Mutational analysis of a nanobody designed against a Paenibacillus DUF3168 protein

The target was a DUF3168 domain-containing protein from an unclassified Paenibacillus.

Target sequence: MANFEKALTQELKKVLPKVFPLIAPEGTPVPYIVYKSSYGDRDRVLEGYGQQREIDVTVHVVGGSYSDMKNYTNTMIDSLLLLEQSTMGTDLIPVQHVHYEQPEEHVDPITKENHCFTEFKIRI

Starting nanobody, numbered sequentially along the chain: EVQLVESGGGQVETGGSLRLSCQASGSKFRIFLMAWFRQRPGKEREFVATIIILFGTTTYGSSVKGRFTISRDNAKSTVYLQMNSLKPEDTAVYYCYASTRRTESWGQGTQVTVSS

All structures and effects on binding were computational predictions, and none was measured.

The first candidate carried R30N/L54E/F55Y and was predicted to make a looser partner for the target than the starting design, which remained the reference. Originally, R30 in CDR1 formed salt bridges with target E104 and E119. In CDR2, L54 lay against target F117 and hydrogen-bonded through its backbone to K36, while F55 covered target V34, Y35, K36, T58, H60 and F117. The candidate could not be placed reliably, and no single mutation could be blamed.

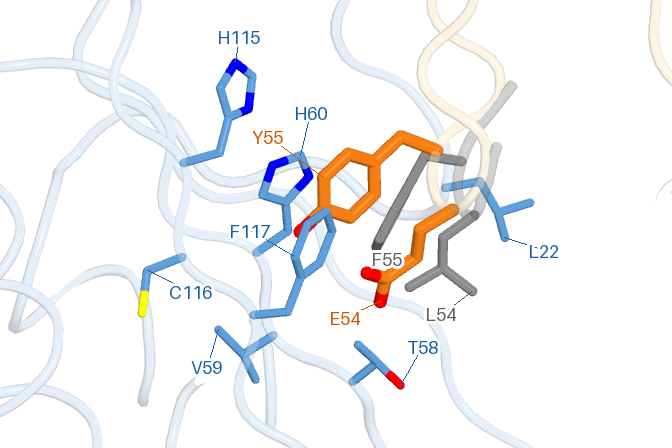
F55Y and L54E overlaid on the earlier pose near target T58, H60 and F117, with old side chains in gray, new ones in orange and target residues in blue. In every panel, a dashed line is a polar contact in that particular model; a bond that most other predictions lack is treated as absent in the text.

F55I alone was computed to be roughly neutral for binding and was not retained. Isoleucine reached only target V34 and H60, and the backbone hydrogen bond from binder L54 to target K36 disappeared. These losses did not explain the level outcome, although a sizeable hydrophobic side chain may have sufficed here.

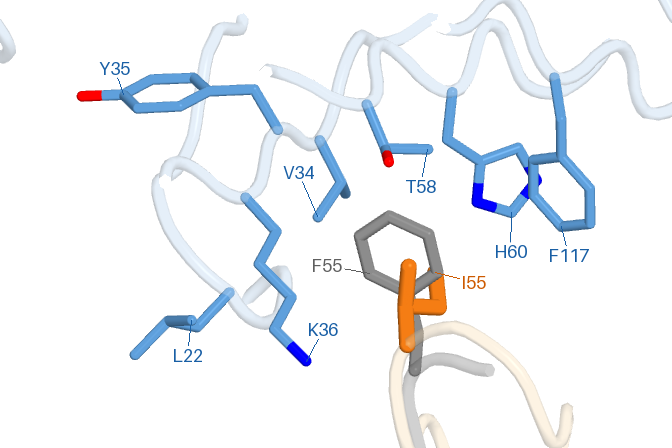
F55I with target V34, Y35, K36, T58, H60 and F117.

With R30V/F32S/Y97F in place, predicted binding fell, and the reference was kept. F32 in CDR1 had nestled against target H106, D108, H115 and F117, and Y97 in CDR3 against target P109. No dependable pose emerged. Losing the charge at 30 or the ring at 32 could have mattered, but the effects were not separable.

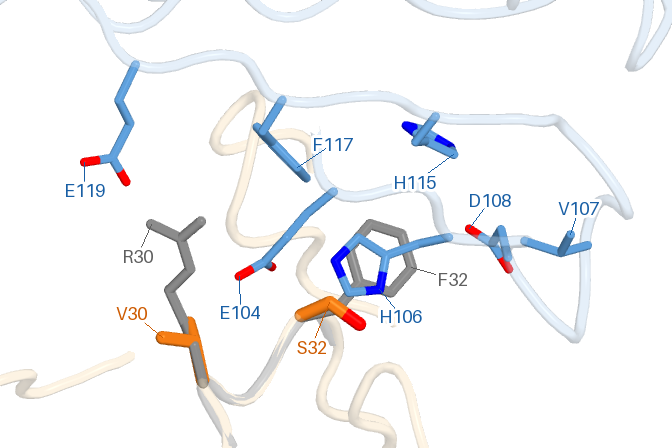
F32S and R30V overlaid on the earlier pose near target E104, H106, H115, F117 and E119.

F32T was flagged as a possible loss of affinity in the model and was discarded. Its binding mode was unresolved, but this mutation stood alone. Small, polar threonine probably could not replace a phenyl ring among the aromatic side chains of target H106, H115 and F117.

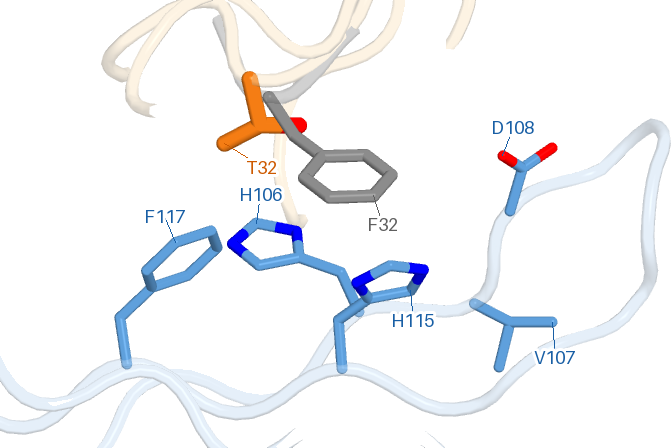
F32T overlaid on the earlier pose near target H106, D108, H115 and F117.

For Y97F on its own, predicted binding improved, and this candidate became the reference. Both rings rested on target P109, so the contacts did not account for the gain. Removing the hydroxyl may have suited the nonpolar proline surface. The result also suggested that the earlier R30V/F32S/Y97F had suffered from its CDR1 mutations.

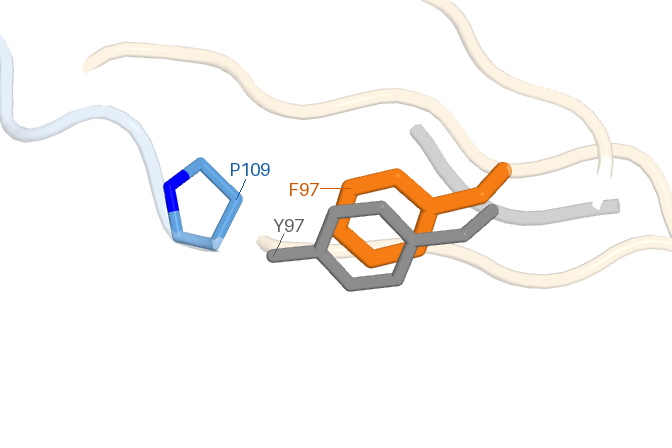
Y97F beside target P109.

When L54Q was introduced, the target was predicted to find the nanobody an essentially unchanged partner, and the reference stood. Glutamine preserved the backbone hydrogen bond to target K36 and the packing against F117. Position 54 thus appeared to accept a polar amide as readily as leucine.

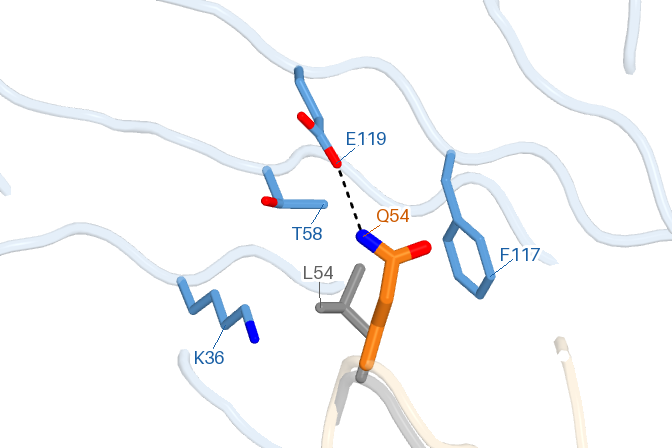
L54Q with target K36, T58, F117 and E119.

R101S, in CDR3, was also approximately neutral for predicted binding and was not adopted. Arginine and serine both merely grazed target E105 and H106, suggesting that the arginine's charge had contributed little despite the nearby glutamate.

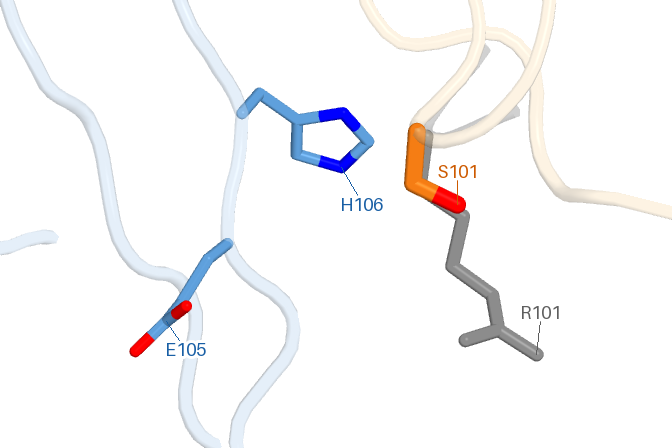
R101S near target E105 and H106.

With I52Y/L54F/R101G in place, predicted binding fell sharply, leaving the reference unchanged. I52 in CDR2 had only brushed target H60, H115 and F117, beside the contact that binder L54 made with F117. The new complex was too uncertain to interpret. The added rings may have crowded this surface, or glycine may have loosened CDR3.

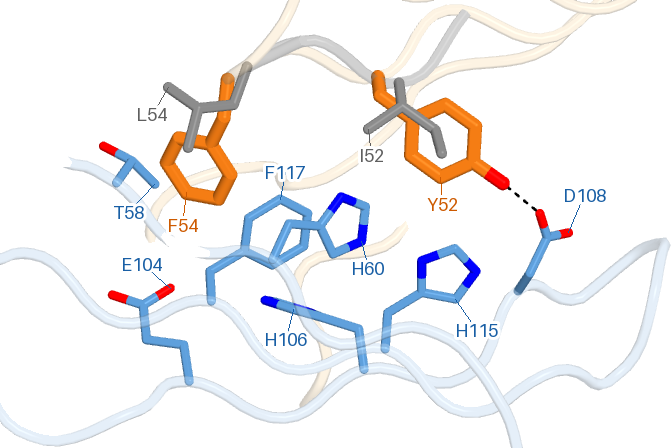
L54F and I52Y near target T58, H60, H115 and F117.

R30Y/L33V/F55M was flagged for a large predicted loss of affinity and was rejected. It removed the charge that paired with target E104 and E119, shortened a CDR1 residue at the fringe of target D108 and P109, and exchanged the broadly packed ring at 55 for a flexible chain. Without a credible pose, the loss could not be apportioned.

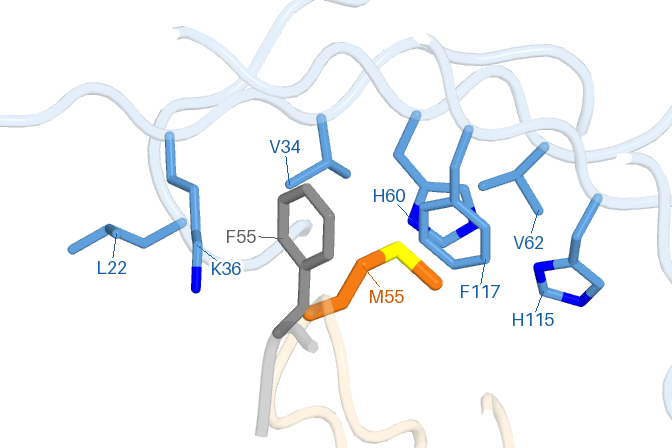
F55M overlaid on the earlier pose near target V34, K36, H60 and F117.

In the case of R30H, predicted binding held roughly steady, and arginine was kept. Histidine, shorter and mostly uncharged, gave up the salt bridges to target E104 and E119 and remained only marginally in touch with E104. Those ion pairs therefore seemed dispensable, perhaps because water competes well for exposed charges.

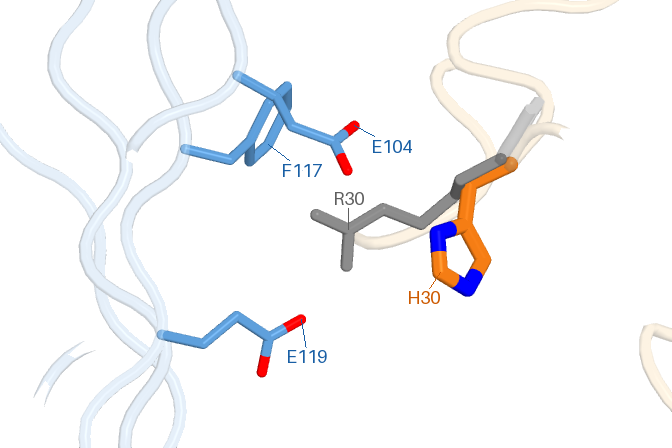
R30H with target E104, F117 and E119.

Engineering F32L/I52V/S99H into the reference was predicted to give a much looser partner, and the candidate was dropped. Binder I52 and S99, the latter in CDR3 near target P109, had made only glancing contacts, whereas F32 had been well packed. No reliable arrangement was found. Loss of the ring at 32 was a plausible cause, consistent with F32T, but was not isolated here.

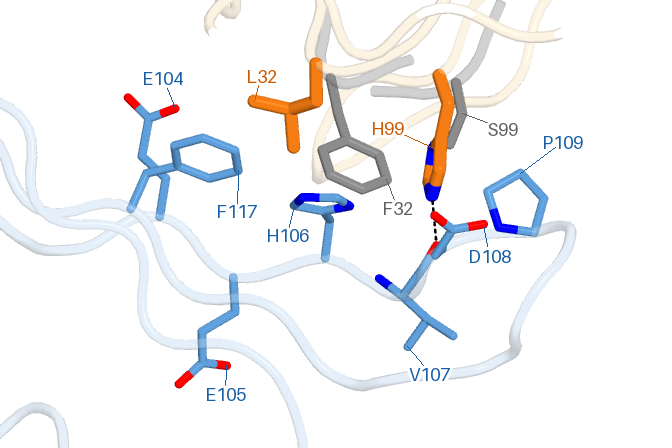
F32L and S99H near target H106, D108, P109 and F117.

L54Q/S99T/R101K was a gain for predicted binding and became the reference. Q54 kept its contacts with target K36 and F117 and added a hydrogen bond to T58, which a leucine side chain cannot form. K101 settled against target E104, a suitable neighbour for a positive residue, while T99, like serine, only skimmed P109. Because L54Q alone had been neutral, the gain presumably involved the CDR3 mutations, by themselves or together with glutamine.

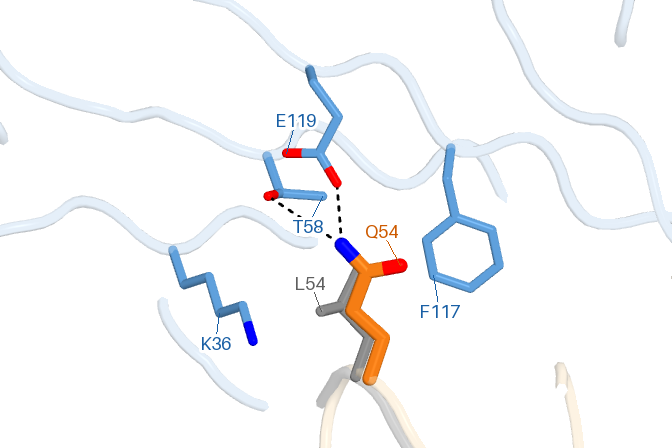
L54Q with target K36, T58, F117 and E119.

With F97K in place, predicted binding dropped steeply, so phenylalanine was retained. The candidate had no well-defined position on the target. A flexible, charged lysine was probably a poor substitute for the flat ring that had rested on target P109, next to the hydrophobic I110.

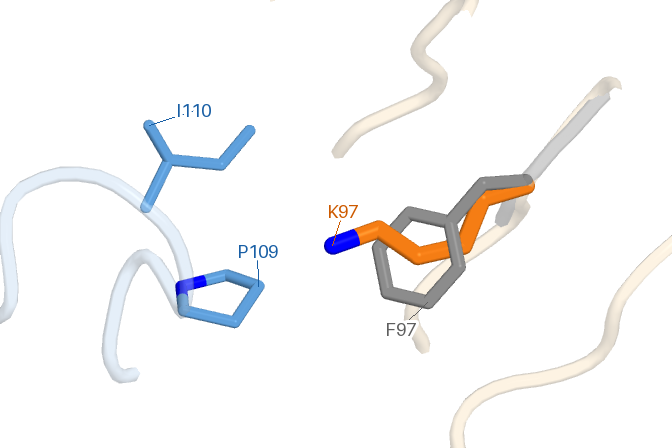
F97K overlaid on the earlier pose near target P109 and I110.

T50V/F55H/F97M was flagged for a large loss of computed affinity and was set aside. T50 in CDR2 had contacted target I110, alongside binder framework residues F37 and F47. The candidate removed its hydroxyl, made the ring at 55 more polar and eliminated the ring against target P109. The pose was uncertain, and any of these changes could have contributed.

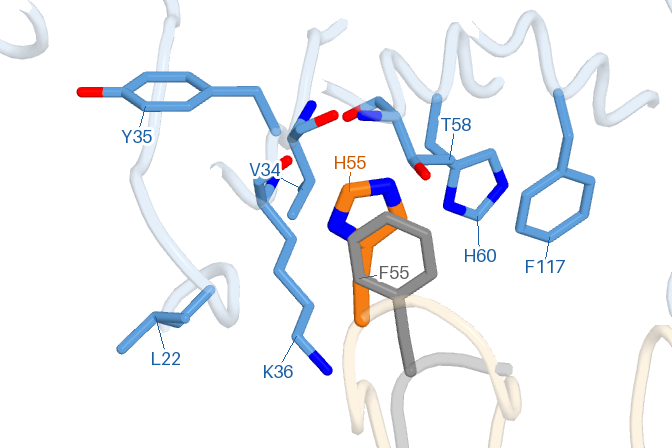
F55H with target V34, Y35, K36, T58, H60 and F117.

For F55V, predicted binding worsened, and the reference was unchanged. Valine reached only target H60, and binder Q54 lost its backbone hydrogen bond to target K36. Isoleucine had lost the same bond without an evident penalty but had still reached target V34. Valine may therefore have been too small, although the two were tested against different references.

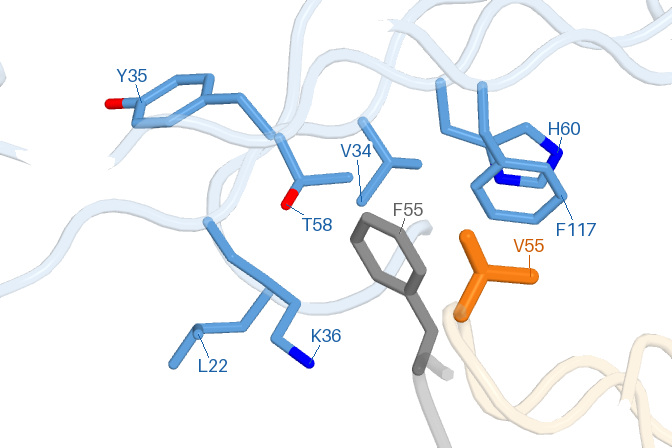
F55V with target V34, Y35, K36, T58, H60 and F117.

Once T50S was introduced, the target was predicted to find the nanobody a much tighter partner, and this candidate became the reference. Serine made only faint contact with target I110, but binder L33 now packed against that residue. Removing the threonine methyl group may have let I110 settle more comfortably among the binder's hydrophobic side chains.

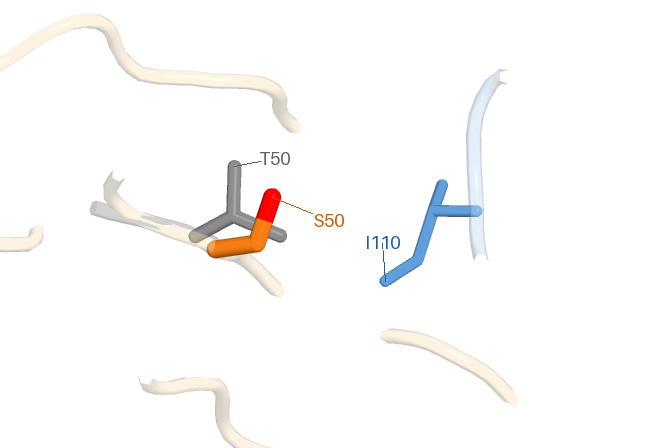
T50S beside target I110.

I52F/T99V/T100D was a large loss for predicted binding and was not carried forward. All of these positions had been peripheral: I52 near target D108, H115 and F117, T99 near P109, and T100, also in CDR3, near H106. No trustworthy pose resulted. As with the earlier candidate containing I52Y, a ring at 52 may have been too bulky, though the added negative charge near an acidic stretch of the target was another possibility.

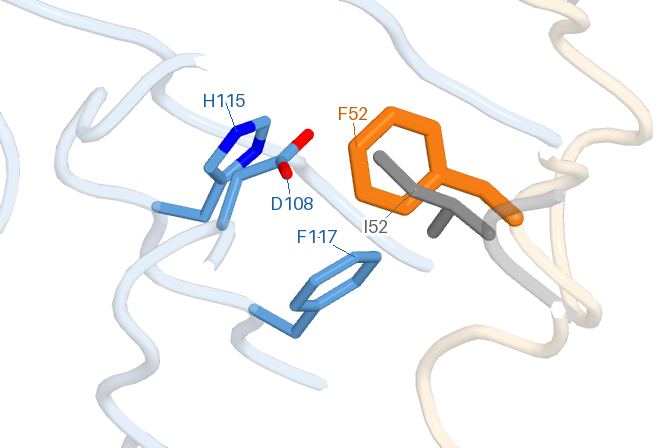
I52F near target D108, H115 and F117.

With Q54I in place, predicted binding fell, and glutamine was kept. In this reference, Q54 lay against target F117 and hydrogen-bonded to E119. Isoleucine lost both interactions, retaining only the backbone bond to target K36. Since leucine had earlier matched glutamine, polarity alone was an unlikely explanation. Branching close to the backbone may have kept isoleucine from reaching F117.

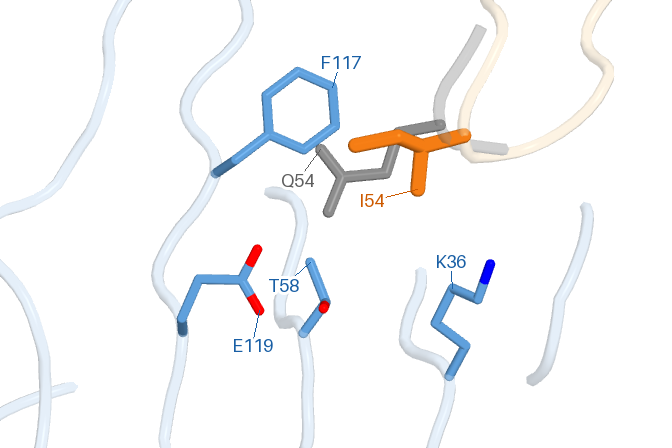
Q54I with target K36, T58, F117 and E119.

The best design overall carried T50S/L54Q/Y97F/S99T/R101K. It was predicted to bind far better than the starting nanobody, although confidence in its modelled interface was moderate.

Final sequence: EVQLVESGGGQVETGGSLRLSCQASGSKFRIFLMAWFRQRPGKEREFVASIIIQFGTTTYGSSVKGRFTISRDNAKSTVYLQMNSLKPEDTAVYYCFATTKRTESWGQGTQVTVSS

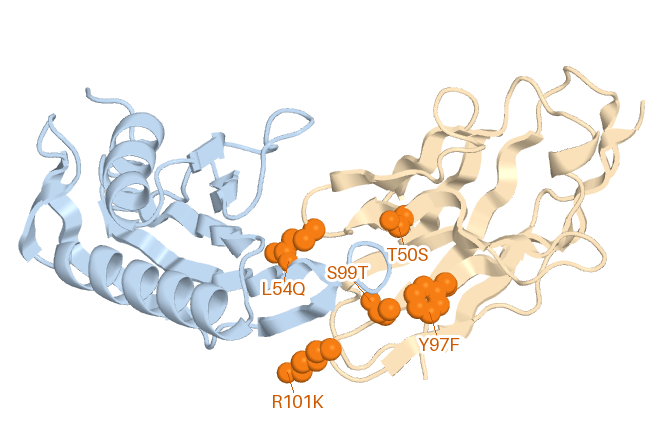
The final complex, with the target in pale blue, the binder in pale orange and side chains that differ from the start as orange spheres.

Taken together, the predictions favored a binder that covered the target's strand surface and adjoining P109–I110 loop with well-fitted hydrophobic side chains. On the strands, binder F32 met target H106, H115 and F117, while F55 spanned the patch from V34 to H60, where isoleucine was tolerated. At the loop, phenylalanine was preferred to tyrosine at 97 against target P109, and a small serine at 50 accompanied the packing of binder L33, F37 and F47 around I110.

Position 54 suited a side chain able to reach target F117, with glutamine also offering a hydrogen bond and the backbone engaging K36. Charge appeared secondary: binder R30 paired with target E119 but had been replaceable by histidine, K101 at target E104 was never tested alone, and the salt bridge from framework K65 to target E26 was not probed. The predictions argued against threonine at 32, isoleucine at 54, valine at 55 and lysine at 97. Aromatic residues at 52 were also unpromising, although they were only seen alongside other mutations.